User: The target is the transcriptional regulator RutR from Gammaproteobacteria: MAIREYIRLKLEVSRDHPQASKLFCLEMLQGAPLLMGELTGDLKALVDEKSAIVSGWIDRGKLAPVDPQHLIFMIWATTQHYADFATQVEAVTGATLQDAAFFEQTVDNVQRMIIEGIRVR
The starting binder is a nanobody, numbered sequentially along its chain: EVQLVESGGGVVQPGGSLRLSCAASGFTDGISIMYWYRQAAGIERELIASISDTGGTRYVDSVKGRFTISRDNSENTMYLQMNSLRAEDTGLYYCAKLVLYTGLKGPPGLYALYWGQGTLVTVSS

Computed backbone of the complex, before any changes:
């Protein structure tokens, strides 16, 4: 399933590029002083493209009716948390995504929670 | 293959000037910010200046008014003009590039941070 694969890919990026995720997060928290033009241009276009794909799946009965933009934001927020807030994750659990067992546990749990929320009944 | 190569470091007296260059190659489309970092001996890397694809800039307070970041899009090169150099500006200077891939040629919604090898700046009498 493409959503399942995307969640894993986002967690791989959080594992492998945590500093990039933190820099992007810091830019957003500051009100995007350097990137606002790109947010309203290229990033918006990316979100519109992914939303159209998700809407197509909903129209064909492959997913439950959900707002595609909120689904995209949920995937981003839950996967990027493990990079942007790795200090908190490590303090609470004793591990980060650099731990292979913790990584696979994270993938399984985030995939399950999101997929169960969007499956057709 | 992506690559960032710094040049222009050297030895200069206090009050002097240097211009650093960072040549970028192999990058595909995407949203990006480029950065200059510096690292004095025994200290972690410090971000000092940033520039976006559209030319927006930011500086830390310690270099404001003395350093100017710029870019030449036709040459895929970023510059750091350093004026009024001080002894505390001594260190290794790295360029870095944050790229958010937008899906035309790479996996969408992913980002990566790339680093150059560094160029040494020494400010001494």
């Amino acid at each position: 399933m493409a959503i399942r694969e995307y969640i894993r890919l986002k967690l791989e990026v959080s594992r492998d590029h945590p500093q990039a995720s933190k820099l992007f997060c810091l830019e957003m928290l500051q009100g995007a002083p350097l990137l606002m033009g790109e947010l309203t241009g290229d990033l918006k276009a990316l979100v519109d493209e992914k939303s159209a794909i998700v809407s197509g799946w909903i129209d064909r009965g492959k997913l439950a009716p959900v707002d595609p933009q909120h689904l995209i934001f949920m995937i981003w927020a839950t996967t990027q948390h493990y990079a942007d807030f790795a200090t908190q994750v490590e303090a609470v659990t004793g591990a980060t995504l650099q731990d292979a067992a913790f990584f696979e546990q994270t993938v399984d749990n985030v995939q399950r929670m999101i997929i169960e929320g969007i499956r057709v009944r | 293959e992506v690559q960032l190569v710094e040049s222009g470091g050297g030895v200069v007296q206090p009050g002097g000037s240097l211009r650093l260059s960072c040549a970028a190659s192999g990058f595909t489309d995407g949203i990006s910010i480029m950065y200059w970092y510096r690292q004095a001996a025994g200290i972690e890397r410090e971000l000092i200046a940033s520039i976006s694809d559209t030319g927006g800039t930011r500086y830390v307070d310690s270099v404001k008014g003395r350093f100017t970041i710029s870019r030449d899009n036709s040459e895929n090169t970023m510059y750091l003009q350093m004026n009024s150099l001080r002894a505390e500006d001594t260190g290794l200077y790295y360029c870095a590039k944050l790229v958010l891939y937008t899906g035309l040629k790479g996996p969408p919604g992913l980002y990566a941070l790339y680093w150059g090898q560094g160029t040494l700046v020494t400010v001494s009498s």

Advisor: Every structure and binding effect described here is a computed prediction, not a measurement.

User: What does Y35V do in the binder's CDR1?

Advisor: Predicted binding is greatly reduced. The binder's Tyr35 rests against target Leu23, which the shorter valine scarcely reaches. Binder Leu113 also loses its contact with Leu23, suggesting that the ring supports a shared hydrophobic patch.

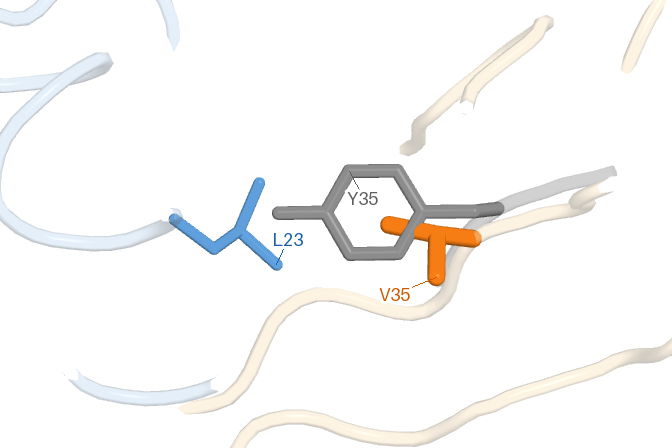
Y35V is shown beside target Leu23, with the old side chain gray, the new one orange and the target blue. Each close-up shows one of several predicted models, with close polar atoms joined by dashes; the description keeps to bonds found in a majority of the models.

User: What about I33Y, in the same loop?

Advisor: It ranks far worse than the starting design, which remains the incumbent. Binder Ile33 fits against target Glu27, Leu34 and Leu35. Tyrosine may be too bulky there, but the variant has no reliably predicted binding arrangement to check this against.

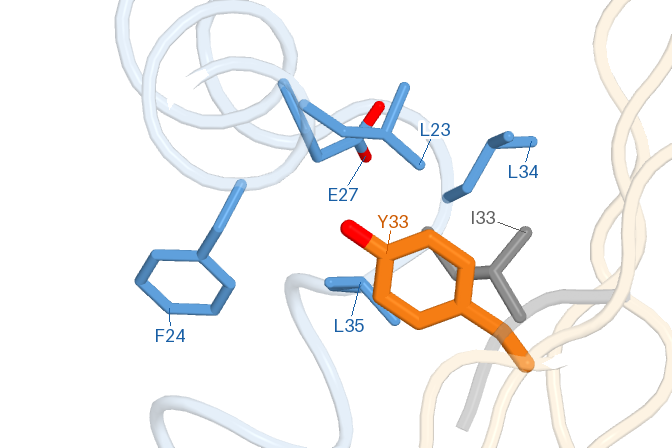
I33Y is shown with target Leu23, Phe24, Glu27, Leu34 and Leu35.

User: How does L110D fare in CDR3?

Advisor: This mutation is predicted to be deleterious. Binder Leu110 lies against Leu9 and Val13 on a target helix, whereas aspartate keeps only the Val13 contact. A short, charged side chain probably makes a poor cover for this nonpolar surface.

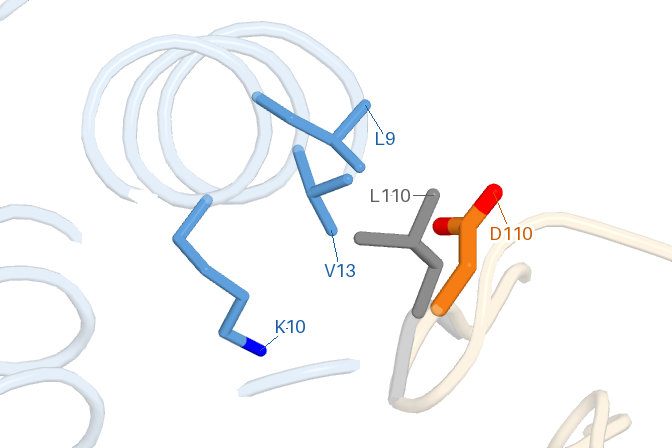
L110D appears beside target Leu9, Lys10 and Val13.

User: And S50R+Y111E, spanning CDR2 and CDR3?

Advisor: The variant is much less likely to bind, by the model. In the incumbent, Ser50 only grazes target Leu34, while Tyr111 nestles among target Val13, Ala20, Ser21 and Gln80 and hydrogen-bonds to Ser21. Replacing that ring with a charge is plausibly costly, but the variant cannot be placed with confidence, and either mutation could be responsible.

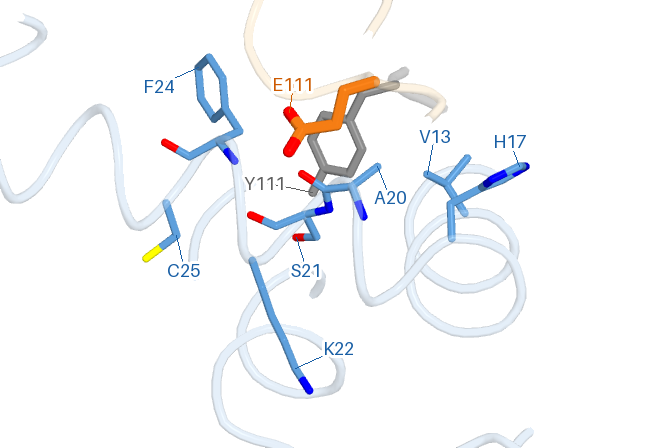
Y111E is overlaid on the earlier design's pose, near target Val13, Ala20, Ser21 and Phe24.

User: What happens with Y35E+G109A?

Advisor: Predicted affinity decreases. Binder Glu35, like valine before it, gives up most of the contact with target Leu23. In CDR3, Ala109 keeps glycine's backbone hydrogen bond to target Lys10 and adds contact with Trp76, while binder Arg58 separates from target Pro33. Losing Tyr35 is a likely cause, though alanine's own effect is not isolated.

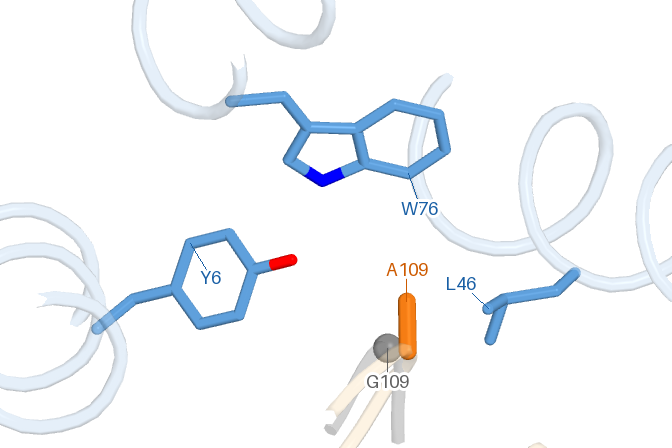
G109A is drawn with target Tyr6, Leu46 and Trp76.

User: How about I31R+Y111N?

Advisor: This pair ranks worse. In CDR1, Ile31 touches target Glu38 and Asp42; arginine loses the Asp42 contact but forms a salt bridge with Glu38. Binder Asn111 merely skims the site that tyrosine fills and lacks its hydrogen bond to target Ser21. That loss may outweigh the new charge pairing, although the two effects cannot be separated.

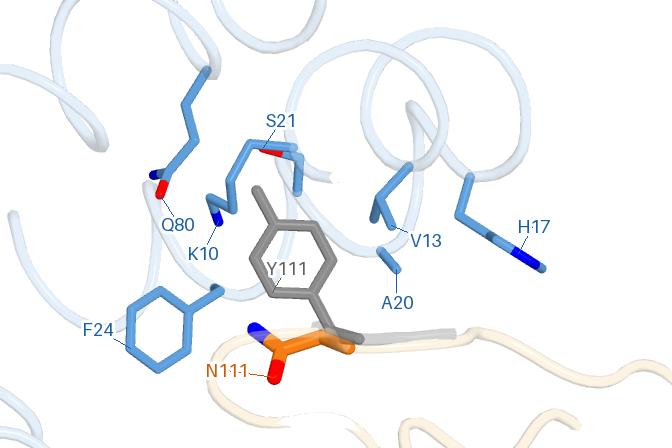
Y111N is shown among target residues including Val13, His17, Ala20, Ser21 and Phe24.

User: What does P107M do in CDR3?

Advisor: It is predicted to be beneficial, and this variant becomes the incumbent. Binder Pro107 hardly reaches target Leu9, whereas the longer, flexible methionine settles against target Tyr6. New backbone hydrogen bonds join binder Gly106 to target Lys50 and binder Pro108 to target Tyr6, though some packing on target Lys50 and Gln80 is lost. The gain may come from both the added nonpolar contact and an adjusted loop.

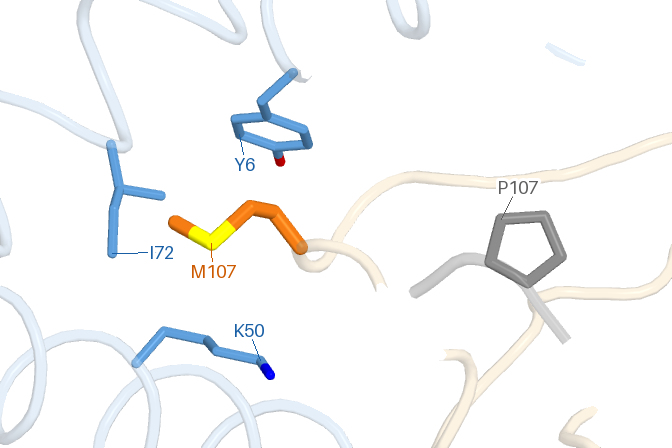
P107M is shown with target Tyr6, Lys50 and Ile72, with the old binder overlaid on the new pose.

User: And L113V, further along CDR3?

Advisor: Predicted binding is essentially unchanged, so the incumbent keeps Leu113. Both side chains contact target Gln19, Ala20 and Leu23, and the smaller hydrophobic residue appears sufficient.

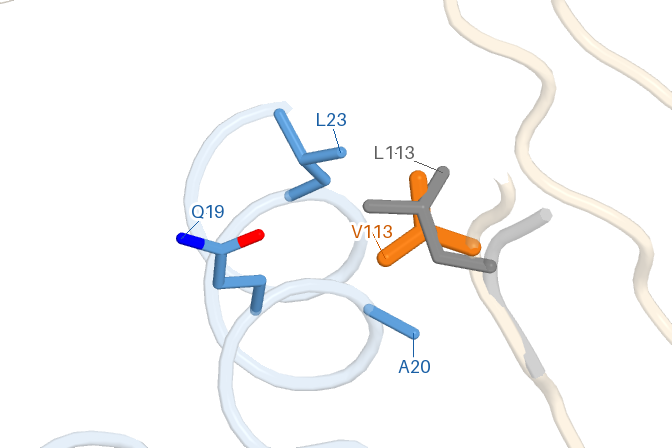
L113V appears with target Gln19, Ala20 and Leu23.

User: What comes of R58I+L100I?

Advisor: Predicted affinity increases, and both mutations join P107M in the incumbent. In CDR2, Ile58 meets target Pro33 and Leu34 just as arginine does, perhaps suiting these nonpolar partners better because it is uncharged. In CDR3, Ile100 retains leucine's contact with target Phe24 but loses Leu35, while binder Pro108 regains contact with target Lys50. The contacts do not clearly explain the gain, and neither mutation can be credited alone.

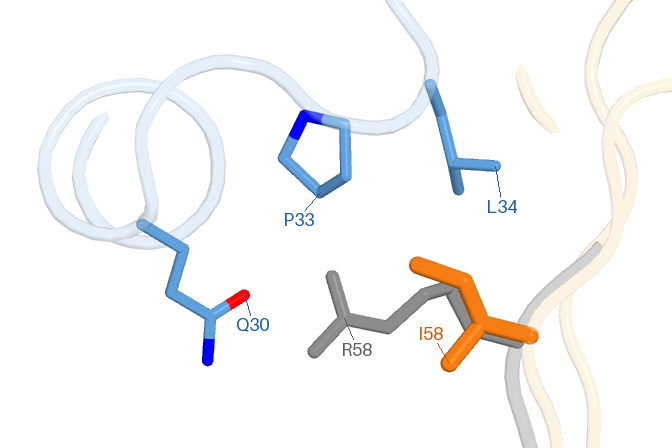
R58I is drawn beside target Gln30, Pro33 and Leu34.

User: What if M107P restores the proline in this background?

Advisor: The reversion ranks worse, so Met107 stays. Here methionine contacts target Tyr6 and Leu9, while proline only brushes Leu9. The neighbouring binder Pro108 also loses its backbone hydrogen bond to target Tyr6 and its packing against Leu46 and Trp76. This supports the idea that position 107 helps seat the surrounding loop.

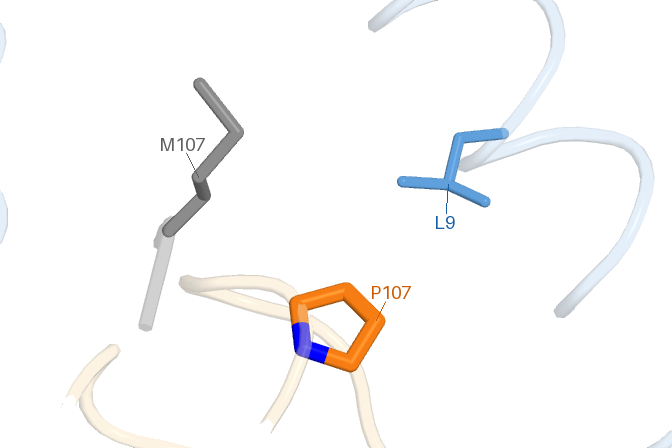
M107P is shown near target Leu9, with the old binder overlaid on the new pose.

User: How does S52E+P108G compare?

Advisor: It is predicted to be strongly deleterious. In CDR2, Glu52 keeps serine's contact with target Leu34 but brings a negative charge near target Glu38. Binder Gly108 preserves the backbone hydrogen bond to target Tyr6, yet loses the proline ring's packing against Tyr6, Leu46, Lys50 and Trp76. Repulsion, lost packing and a floppier loop could all contribute.

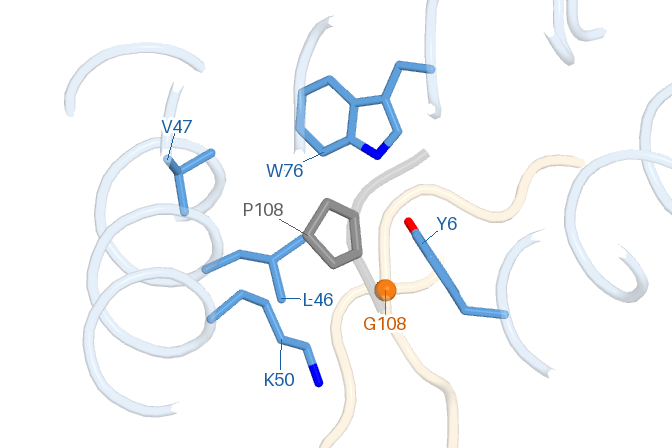
P108G is shown among target Tyr6, Leu46, Val47, Lys50 and Trp76.

User: What about A112E in CDR3?

Advisor: The mutation is predicted to be neutral and is not kept. Glutamate maintains alanine's contact with target His17 and adds a hydrogen bond to it. The cost of drawing a charged group partly out of water may cancel that benefit.

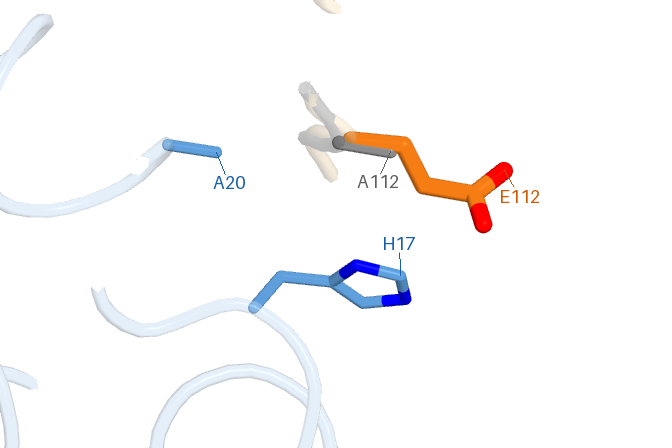
A112E appears beside target His17 and Ala20.

User: And I31Y in CDR1?

Advisor: It ranks about level with the incumbent, which retains Ile31. Tyrosine keeps the contact with target Glu38, reaches Leu35 and hydrogen-bonds to the backbone of Leu34. Other contacts come and go: binder Thr102 meets target Leu43, for example, while binder Tyr111 loses a hydrogen bond to target Gln80. These exchanges seem to balance out.

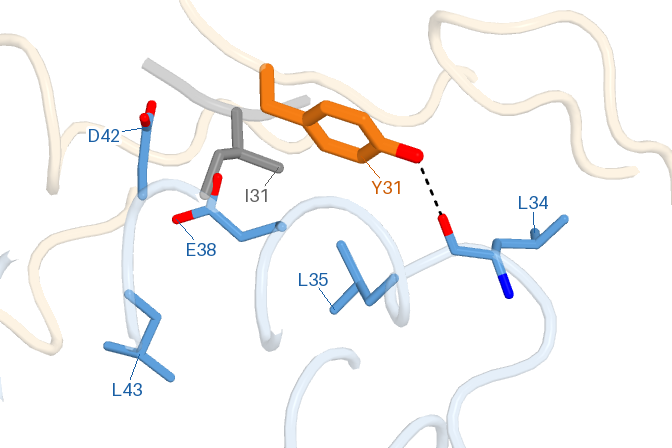
I31Y is drawn with target Leu34, Leu35, Glu38, Asp42 and Leu43.

User: What does G56A do in CDR2?

Advisor: Predicted affinity stays about the same, and the incumbent keeps Gly56. The added methyl group turns a glancing approach to target Leu34 into direct packing, and binder Met107 gains contact with target Lys50. These additions are apparently too small to matter.

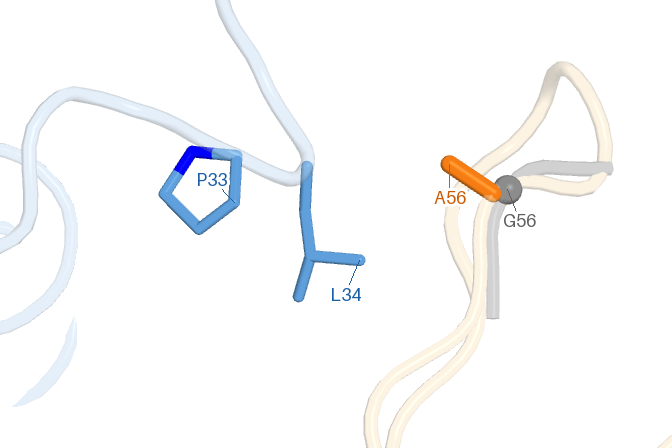
G56A is shown beside target Pro33 and Leu34.

User: How about T57V, next door?

Advisor: By the model, this variant is about as likely to bind as the incumbent, so Thr57 stays. Threonine and valine have similar shapes, and both only skim target Leu34, suggesting that the position contributes little to the interface.

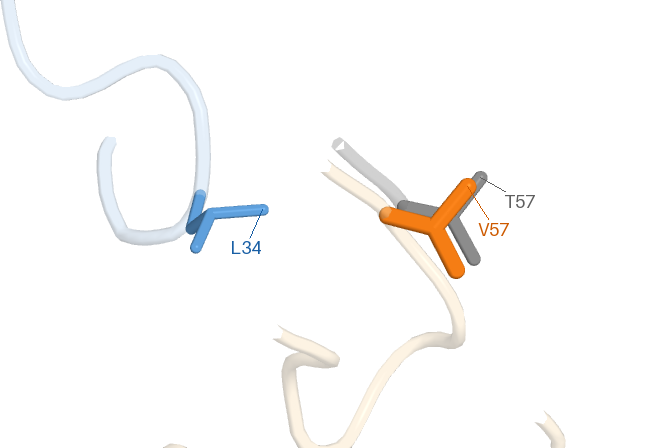
T57V appears near target Leu34.

User: What happens with G109R in CDR3?

Advisor: Predicted binding is sharply reduced. Binder Gly109 makes a backbone hydrogen bond to target Lys10; arginine loses it and places a positive charge near that lysine. It does reach target Phe24, Leu43 and Trp76 and hydrogen-bonds to Gln80, but binder Met107 comes away from target Tyr6, and binder Pro108 from Trp76. Repulsion and disruption of the loop probably outweigh the new contacts.

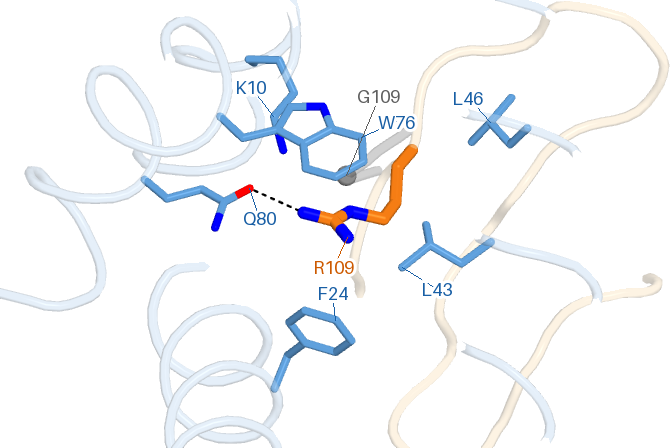
G109R is shown among target Lys10, Phe24, Leu43, Leu46, Trp76 and Gln80.

User: And M107K?

Advisor: This variant is less likely to bind, by the model. Lysine retains methionine's contact with target Leu9 but not Tyr6, and binder Pro108 loses contact with target Trp76, despite some added packing elsewhere. Since proline also misses Tyr6, the position seems to favor a side chain that is both long and nonpolar.

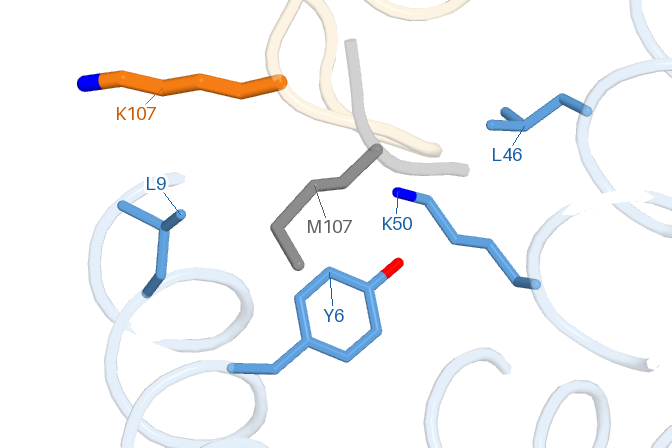
M107K is drawn with target Tyr6, Leu9, Leu46 and Lys50.

User: What does G106F do in the same loop?

Advisor: Predicted binding is improved, making this variant the incumbent. Like glycine, binder Phe106 only grazes target Leu46 and Lys50, so its own contacts do not explain the result. However, binder Leu104 now lies against target Leu46 and Glu49 and forms a backbone hydrogen bond to Lys50. Replacing the flexible glycine may favor a loop shape that brings Leu104 onto this helix.

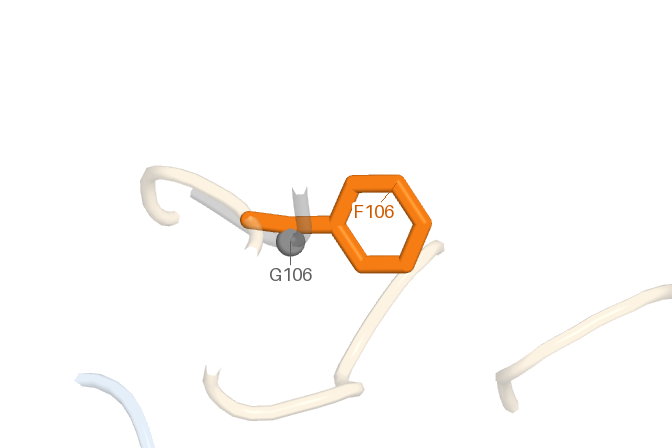
G106F is shown with no target residue close enough to be drawn.

User: Which design is best overall?

Advisor: The variant carrying R58I+L100I+G106F+P107M, which ranks far better than the start and has a confidently predicted interface. Its sequence is: EVQLVESGGGVVQPGGSLRLSCAASGFTDGISIMYWYRQAAGIERELIASISDTGGTIYVDSVKGRFTISRDNSENTMYLQMNSLRAEDTGLYYCAKLVIYTGLKFMPGLYALYWGQGTLVTVSS

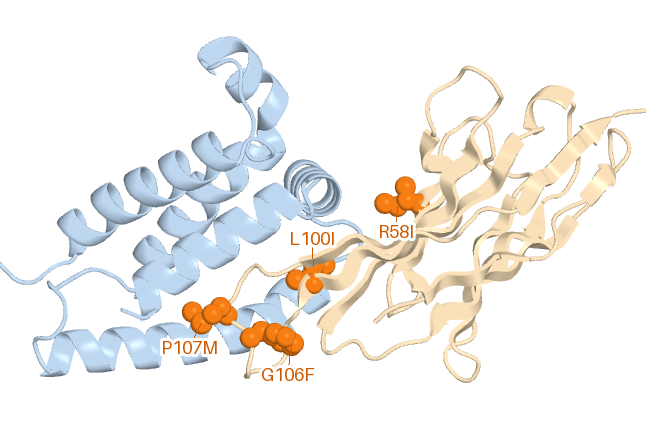
The whole final complex is shown with the target pale blue, the binder pale orange and the side chains that differ from the start as orange spheres.

User: What does this target want from a binder?

Advisor: The predictions favor a largely hydrophobic CDR3 spread across the target's helices. Binder position 107 does best with methionine reaching target Tyr6, alongside the Pro108 ring against target Tyr6, Leu46 and Trp76. Position 109 suits glycine, with its backbone bonded to target Lys10, and position 110 a nonpolar side chain near target Leu9. Binder Phe106 appears to help indirectly, through Leu104. Binder Tyr111 fills the site around target Val13, Ala20 and Ser21, although the evidence for it, as for Pro108, comes from paired mutations.

Outside CDR3, the predictions favor binder Tyr35 against target Leu23 and binder Ile33 against target Leu34 and Leu35. Isoleucines at binder positions 58 and 100 are favored as a pair. Positions 31, 56, 57, 112 and 113 each tolerate a single mutation without predicted gain, so extra contacts alone are no guarantee of improvement.

The changes to avoid, by the model, are shrinking binder Tyr35, enlarging Ile33 to tyrosine, restoring proline at 107, and introducing charge at 107, 109 or 110, especially a bulky positive side chain beside target Lys10.